The starting design is a 120-residue nanobody (VHH) modelled against the transcriptional activator HlyU from Hoeflea. All structures and binding outcomes here are computed, not measured.

Target sequence: MAGILGSIRNLFGGKSASSPPVAANEPETYKDCQIYAEPMPEGGQWRLAGRIVKGEGEAAREHKFIRADIFTNRDEVEAATYRKARQIIDEQGPALFR

Starting nanobody: EVQLVESGGGVVQPGGSLRLSCAASGFTISDFDMYWYRQAAGIERELIASIFTIGETDYVDSVKGRFTISRDNSENTMYLQMNSLRAEDTGLYYCAAANPSSRTFGFQYWGQGTLVTVSS

In silico complex, binder last:
């Protein structure tokens, strides 16, 4: 497994309720996109949020999404984030990065 | 200079209606995901409604069927139509904006809020 994934640790995220989104350790590959689950801590809970990335390096394009869904369990919000991202990719296709 | 300016708040009886506006300047709202938050006294801000560049809308359960988010791109303004208002809807209502193509964390812009009071 050629893994450059995870070479960038979650150094940008914090652990407190007031911290920026905390990224999942590994992105999910779906079609030609990478999905990063980045749930946002809010009041001891987790808001559904993530990024869809297409391409690499400076040519990479991102679509960030933040949703109303909120969860008490980190694993549940991550699973929900991946599902939402796959739905966005399926529905928007190439238009997502136009 | 970038601004989000909310308006339309006021005092209303339970069961009443209000329409909030969020006028944007310094950026084009059609390029942004747009959000309504509210904050009741002693409670953290909560996201209640969203309208996305991809055409979807999203609501928390407590406002579904009563609140409708919309936008008028020609006026560069987002709206929140609030019907069947309840006492628990009382609070300060903020709009926020996030560019989905930006790598910047969180929301880029916030308004100052408009007060909604639902009381008999």
């Amino acid at each position: 497994m050629a893994g450059i994934l995870g070479s960038i640790r979650n150094l940008f995220g914090g652990k407190s309720a007031s911290s920026p989104p905390v990224a999942a350790n590994e992105p999910e590959t779906y079609k030609d996109c990478q999905i990063y689950a980045e749930p946002m801590p809010e009041g001891g809970q987790w808001r559904l949020a993530g990024r869809i990335v297409k391409g690499e390096g400076e040519a990479a394009r991102e679509h960030k999404f933040i949703r109303a869904d909120i969860f008490t369990n980190r694993d549940e919000v991550e699973a929900a984030t991946y599902r939402k991202a796959r739905q966005i990719i399926d529905e928007q296709g190439p238009a997502l990065f136009r | 200079e970038v601004q989000l300016v909310e308006s339309g708040g006021g005092v209303v009886q339970p069961g009443g209606s209000l329409r909030l506006s969020c006028a944007a300047s310094g950026f084009t709202i059609s390029d942004f995901d747009m959000y309504w938050y509210r904050q009741a006294a002693g409670i953290e801000r909560e996201l209640i409604a969203s309208i996305f560049t991809i055409g979807e809308t999203d609501y928390v359960d407590s406002v579904k069927g009563r609140f409708t988010i919309s936008r008028d791109n020609s006026e560069n303004t987002m709206y929140l139509q609030m019907n069947s208002l309840r006492a628990e809807d009382t609070g300060l209502y903020y709009c926020a904006a996030a560019n989905p193509s930006s790598r910047t964390f969180g929301f880029q812009y916030w308004g100052q809020g408009t007060l909604v009071t639902v009381s008999s």

Numbering runs sequentially along each chain, without an antibody scheme. The binder's CDR3 lies along a target strand, where Pro100, Thr104 and Gly106 use their backbones to hydrogen-bond with target Lys64, and binder Arg103 pairs with target Glu62. Binder Tyr35 and Phe107 rest against target Ile66. In CDR2, Phe52 and Glu56 meet target Arg67, while Ile54 sits against target Ile88 and Gln92.

### Trial 1: positions 101 and 104

If we change serine 101 to lysine and threonine 104 to glutamine, the nanobody is predicted to bind better. In CDR3, Ser101 only grazes target Glu62, while Lys101 lies near target Arg98, despite their like charges. Gln104 keeps the backbone bond to target Lys64. Binder Phe105 and Phe107 gain packing against target Met40, though binder Asp58 loses its packing against target Ala68. Neither substitution can be credited alone, and both carry forward.

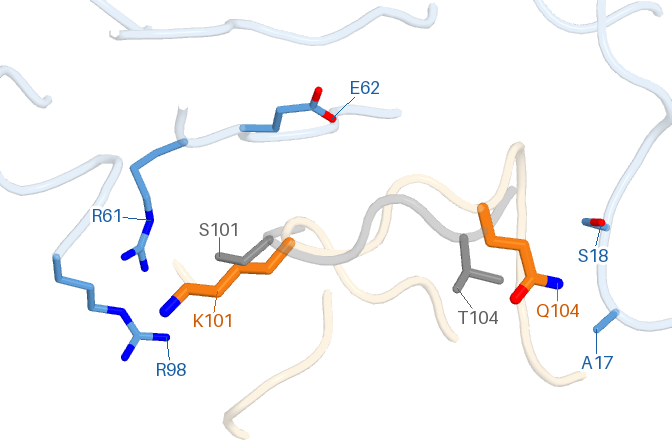
Serine 101 to lysine and threonine 104 to glutamine, with old side chains gray, new ones orange, and target residues including Glu62 and Arg98 blue. These views use one predicted model apiece and draw its polar contacts as dashes; the description keeps to bonds found in a majority of the models.

### Trial 2: positions 106 and 108

The glycine 106 to tyrosine and glutamine 108 to tyrosine substitutions sharply reduce predicted affinity. In the best design so far, Gly106 bonds through its backbone to target Lys64, which Gln108 only brushes. The variant has no reliable pose. Crowding where the glycine sits is plausible, but the two effects can't be separated, and both substitutions are dropped.

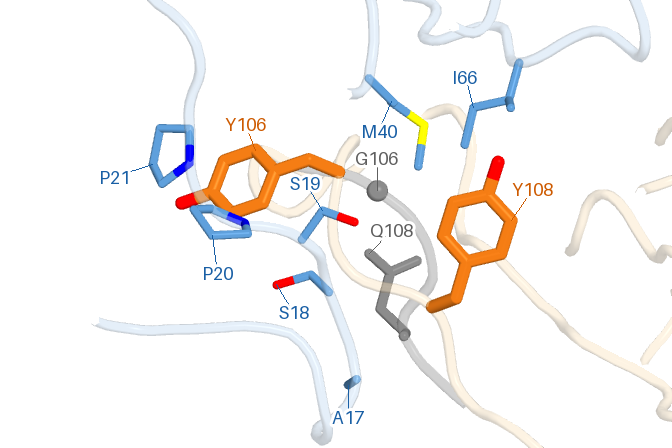
Glycine 106 to tyrosine and glutamine 108 to tyrosine, overlaid on the earlier pose near target Pro21, Met40 and Ile66.

### Trial 3: position 54

Here's the takeaway for isoleucine 54 to aspartate: predicted binding deteriorates. This CDR2 residue trades its packing against Ile88 and Gln92 on the target helix for a hydrogen bond to Gln92, and the binder shifts. That bond probably can't repay the lost nonpolar contact, so Ile54 stays.

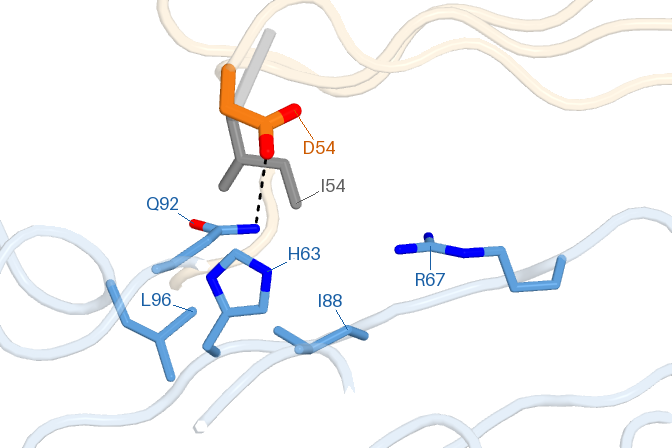
Isoleucine 54 to aspartate, with target Ile88, Gln92 and Leu96.

### Trial 4: position 108

If we change glutamine 108 to aspartate, the nanobody is expected to bind better. A glancing contact with target Lys64 becomes a salt bridge, giving a charged partner to a residue that CDR3 already holds through its backbone. This apparently outweighs losing the bridge between binder Glu56 and target Arg67. Asp108 joins the best design so far.

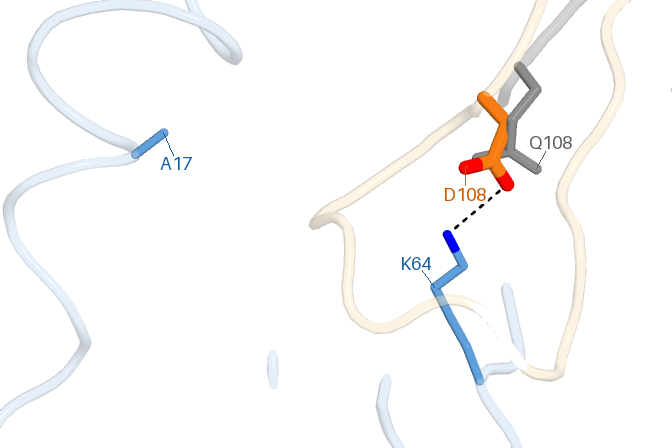
Glutamine 108 to aspartate, with target Ala17 and Lys64.

### Trial 5: position 52

The phenylalanine 52 to threonine substitution reduces predicted affinity. Phe52 lies against target Arg67, and aromatic rings are good partners for arginine. Threonine, probably too short, makes no lasting contact. The binder moves, and its Glu56 and Asp58 form salt bridges with Arg67, but its Asp108 loses the bridge to target Lys64. Phe52 is retained.

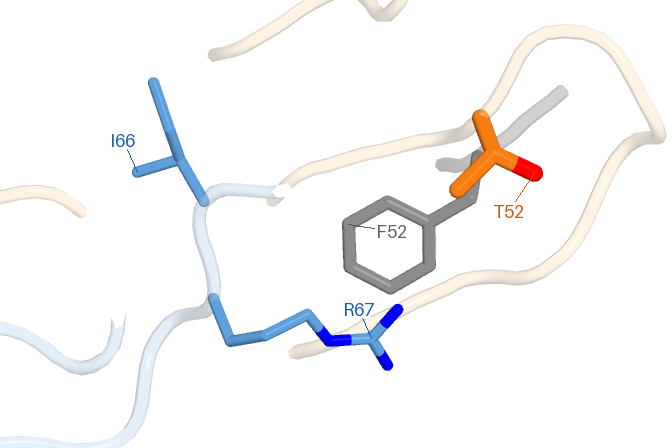
Phenylalanine 52 to threonine, with target Ile66 and Arg67.

### Trial 6: position 101

Here's the takeaway for lysine 101 to alanine: modelled binding deteriorates sharply. In the best design so far, Lys101 hydrogen-bonds to the backbone of target Arg98. Alanine only skims target Glu62, and the pose changes. The lysine's reach and hydrogen-bonding tip seem to matter more than any repulsion from that arginine, so Lys101 stays.

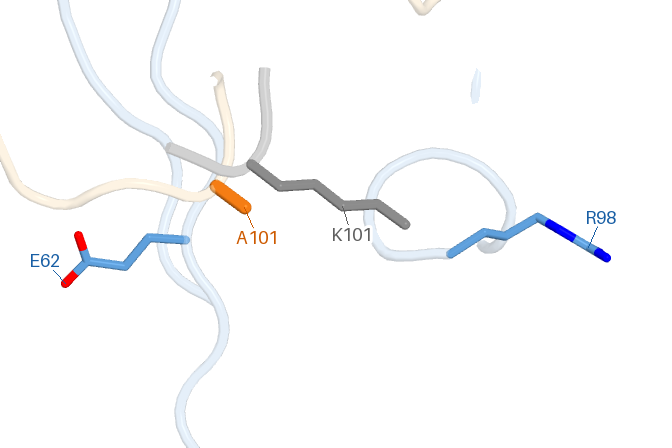
Lysine 101 to alanine, with target Glu62 and Arg98.

### Trial 7: positions 101 and 105

If we change lysine 101 to asparagine and phenylalanine 105 to proline, the nanobody is predicted to bind worse. Asn101 loses the bond to target Arg98. Phe105 rests on target Glu38 and Met40, whereas Pro105 meets target Pro21 in an altered pose. Either loss could be responsible, as could proline's constraint on the loop. Neither substitution is kept.

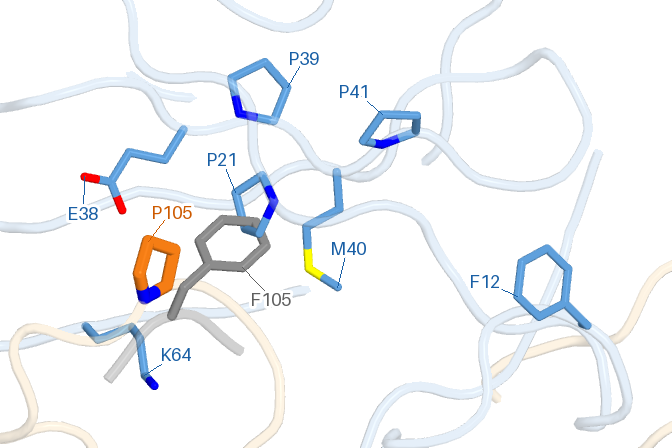
Phenylalanine 105 to proline, with target Pro21, Glu38 and Met40.

### Trial 8: position 99

The asparagine 99 to isoleucine substitution greatly reduces computed affinity. Asn99 hardly contacts target Lys64, yet the variant can't be placed with confidence. The contacts don't explain this. The asparagine may help shape CDR3, and it stays.

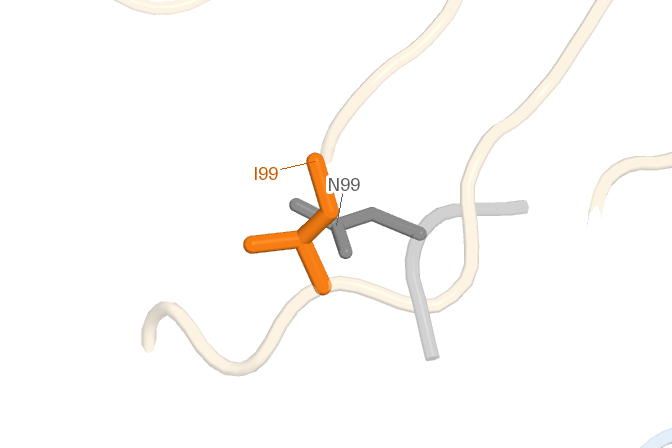
Asparagine 99 to isoleucine, with no target residue close enough to draw.

### Trial 9: position 106

Here's the takeaway for glycine 106 to phenylalanine: predicted binding falls steeply. The backbone bond to target Lys64 gives way to a faint contact. As the binder shifts, its Tyr35 and Tyr37 lose their hydrogen bonds to target Ile66 and Glu42, respectively. Together with trial 2, this suggests that the loop needs glycine's small size or flexibility here. Gly106 remains.

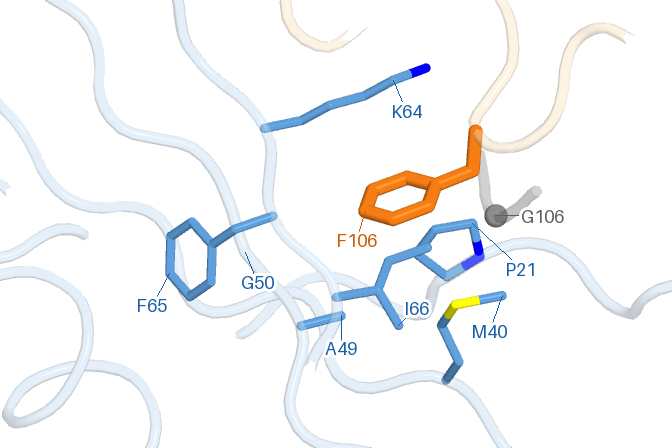
Glycine 106 to phenylalanine, with target Met40, Lys64 and Ile66.

### Trial 10: positions 52 and 105

If we change phenylalanine 52 to serine and phenylalanine 105 to arginine, the nanobody is expected to bind far worse. Ser52 loses hold of target Arg67, as threonine does, and the pose moves. Arg105 forms a salt bridge with target Glu38 but sits near the like-charged target Arg51. Trial 5 makes the missing ring at 52 a likely contributor. Both substitutions are discarded.

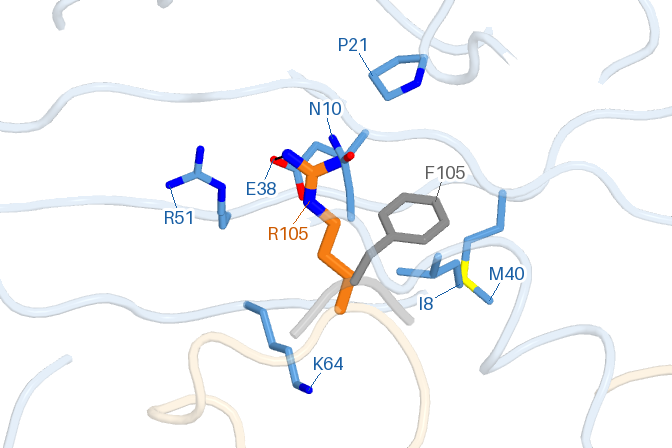
Phenylalanine 105 to arginine, with target Glu38, Met40 and Arg51.

### Trial 11: positions 52 and 105 again

The phenylalanine 52 to tryptophan and phenylalanine 105 to asparagine substitutions strongly reduce predicted affinity. The original rings cover target Arg67 and the target's Glu38/Met40 patch, respectively, and the variant gives no dependable pose to compare. Extra bulk at 52, lost packing at 105, or both could be responsible. The best design so far is unchanged.

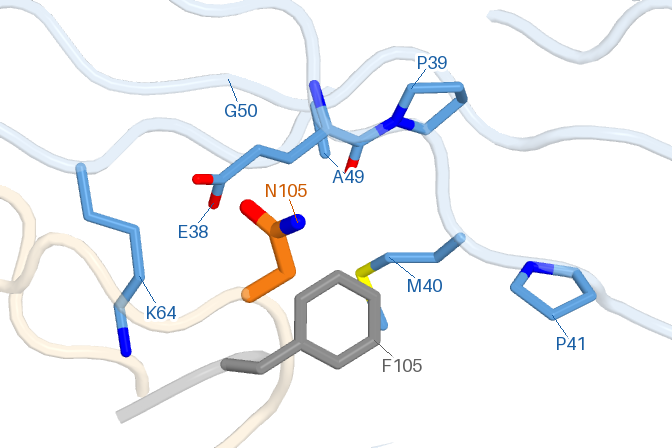
Phenylalanine 105 to asparagine, overlaid on the earlier pose near target Glu38 and Met40.

### Trial 12: positions 35 and 52

Here's the takeaway for tyrosine 35 to tryptophan with phenylalanine 52 to tyrosine: predicted binding improves. In CDR1, Trp35 still lies against target Ile66, though it gives up tyrosine's hydrogen bond to that residue's backbone. Tyr52 keeps a ring on target Arg67 and adds a hydrogen bond to the backbone of target Ala68. Binder Glu56 regains its bridge to Arg67, and binder Asp58 its packing against Ala68. The broader ring or the new hydroxyl could each help, and both carry forward.

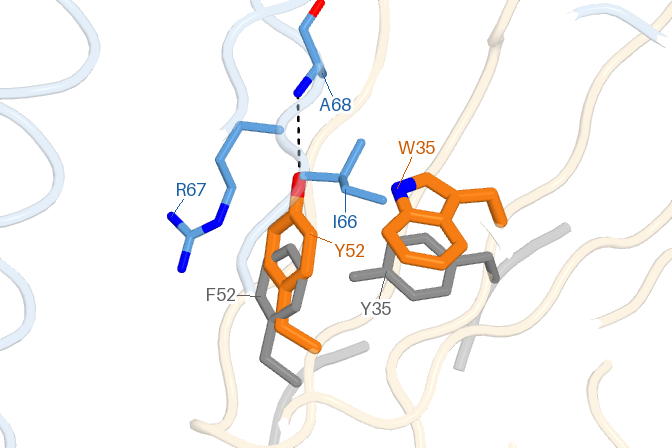
Tyrosine 35 to tryptophan and phenylalanine 52 to tyrosine, with target Ile66, Arg67 and Ala68.

### Trial 13: positions 35 and 104

If we change tryptophan 35 to lysine and glutamine 104 to threonine, the nanobody is predicted to bind far worse. Trp35 covers target Ile66 and Gln104 bonds to target Lys64, but the variant has no trustworthy pose. Threonine makes that same backbone bond in the starting design, so a charge beside nonpolar Ile66 is the likelier problem, although it isn't tested alone. Neither substitution is kept.

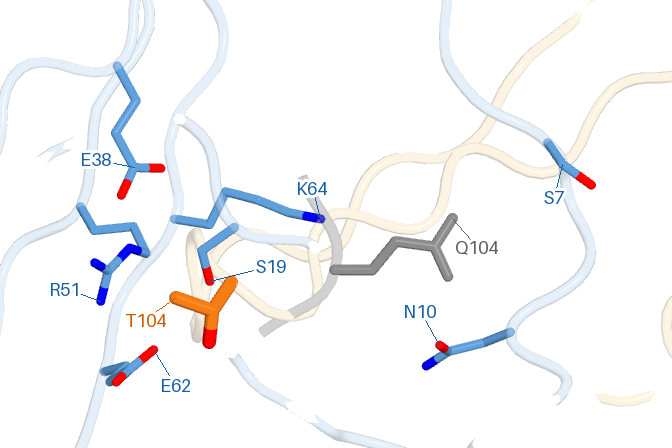
Glutamine 104 to threonine, overlaid on the earlier pose near target Glu62 and Lys64.

### Trial 14: position 52

The tyrosine 52 to tryptophan substitution sharply reduces modelled affinity. Tyr52 engages target Arg67 and Ala68, whereas tryptophan leaves the binder's placement uncertain. Unlike trial 11, this isolates the larger ring, which probably doesn't fit the space. Tyr52 stays.

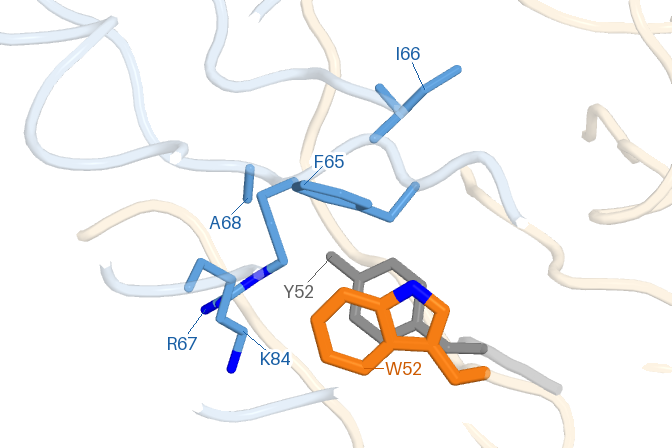
Tyrosine 52 to tryptophan, with target Ile66, Arg67 and Ala68.

### Trial 15: position 105

Here's the takeaway for phenylalanine 105 to arginine: predicted binding holds roughly steady. In a shifted pose, Arg105 forms a salt bridge with target Glu38 and touches target Pro21, but leaves target Met40 and approaches target Arg51. Binder Arg103 also loses its bridge to target Glu62. Gains and losses seem to cancel, which points to serine as the main problem in trial 10, albeit in a different background. Phe105 remains.

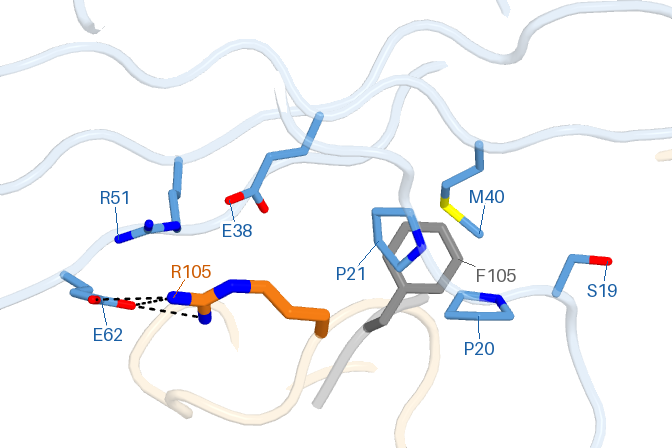
Phenylalanine 105 to arginine, with target Pro21, Glu38, Met40 and Arg51.

### Trial 16: positions 102 and 107

If we change serine 102 to glutamate and phenylalanine 107 to tryptophan, the nanobody is expected to bind far worse. Position 102 only brushes target Lys64 either way. Trp107 keeps contact with target Met40 and Ile66 and adds Ser18, but the binder moves, and its Tyr37 and Phe105 lose packing against target Glu38 and Glu42 between them. The added bulk or the new charge may displace CDR3. Both substitutions are dropped.

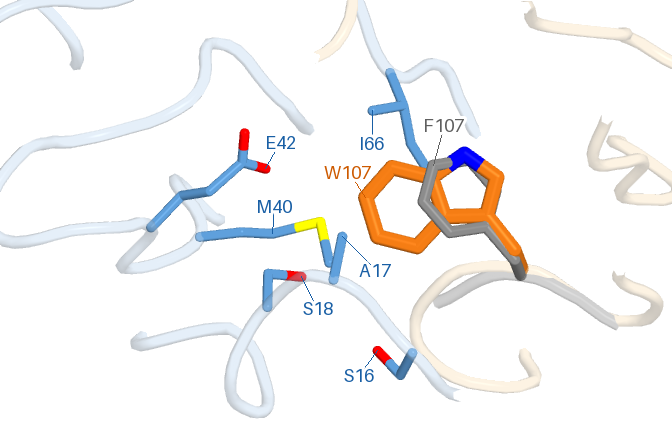
Phenylalanine 107 to tryptophan, with the old binder overlaid on the new pose near target Ser18, Met40 and Ile66.

### Trial 17: position 58

The aspartate 58 to glutamate substitution enhances predicted affinity. In the best design so far, this CDR2 residue rests against target Ala68, near the like-charged target Asp69. Glutamate keeps both neighbours and adds a hydrogen bond to Ala68's backbone, plausibly through its longer reach. Binder Tyr52 now bonds to the backbone of target Ile66. Glu58 is kept.

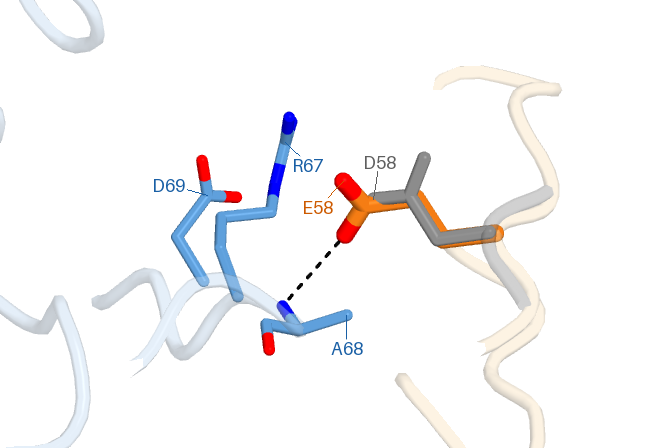
Aspartate 58 to glutamate, with target Arg67, Ala68 and Asp69.

### The overall best and what the target wants

The design from trial 17 is the overall best, and is predicted to bind far better than the start. It carries the new residues Trp35, Tyr52, Glu58, Lys101, Gln104 and Asp108.

Final nanobody: EVQLVESGGGVVQPGGSLRLSCAASGFTISDFDMWWYRQAAGIERELIASIYTIGETEYVDSVKGRFTISRDNSENTMYLQMNSLRAEDTGLYYCAAANPKSRQFGFDYWGQGTLVTVSS

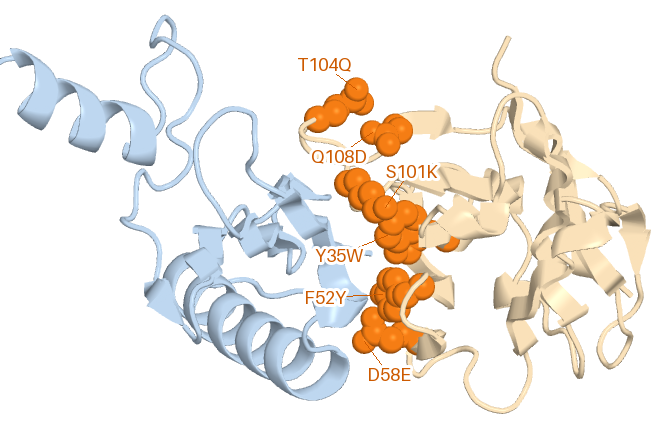
The final complex, with the target pale blue, the binder pale orange, and side chains that differ from the start as orange spheres.

The predictions favor a CDR3 that holds target Lys64 through the backbones of binder positions 100, 104 and 106, with glycine at 106 and aspartate at 108 for a salt bridge. Long, basic side chains suit binder positions 101 and 103, reaching the target's Arg98 backbone and Glu62, respectively. Aromatics at binder positions 35, 105 and 107 cover target Ile66 and Met40, although arginine is tolerated at 105.

In CDR2, the predictions favor a single aromatic ring at 52 against target Arg67, nonpolar isoleucine at 54 against the target helix, and glutamate at 58 beside target Ala68. Framework residues Tyr37, Glu44 and Leu47 complete the interface around target Glu42, Gly43 and Arg47.

On the same computed evidence, avoid bulky rings at binder position 106, short side chains at 101, tryptophan or small polar residues at 52, aspartate at 54 and isoleucine at 99. Lysine at 35, glutamate at 102 and tryptophan at 107 are also suspect, though each appears only alongside another substitution.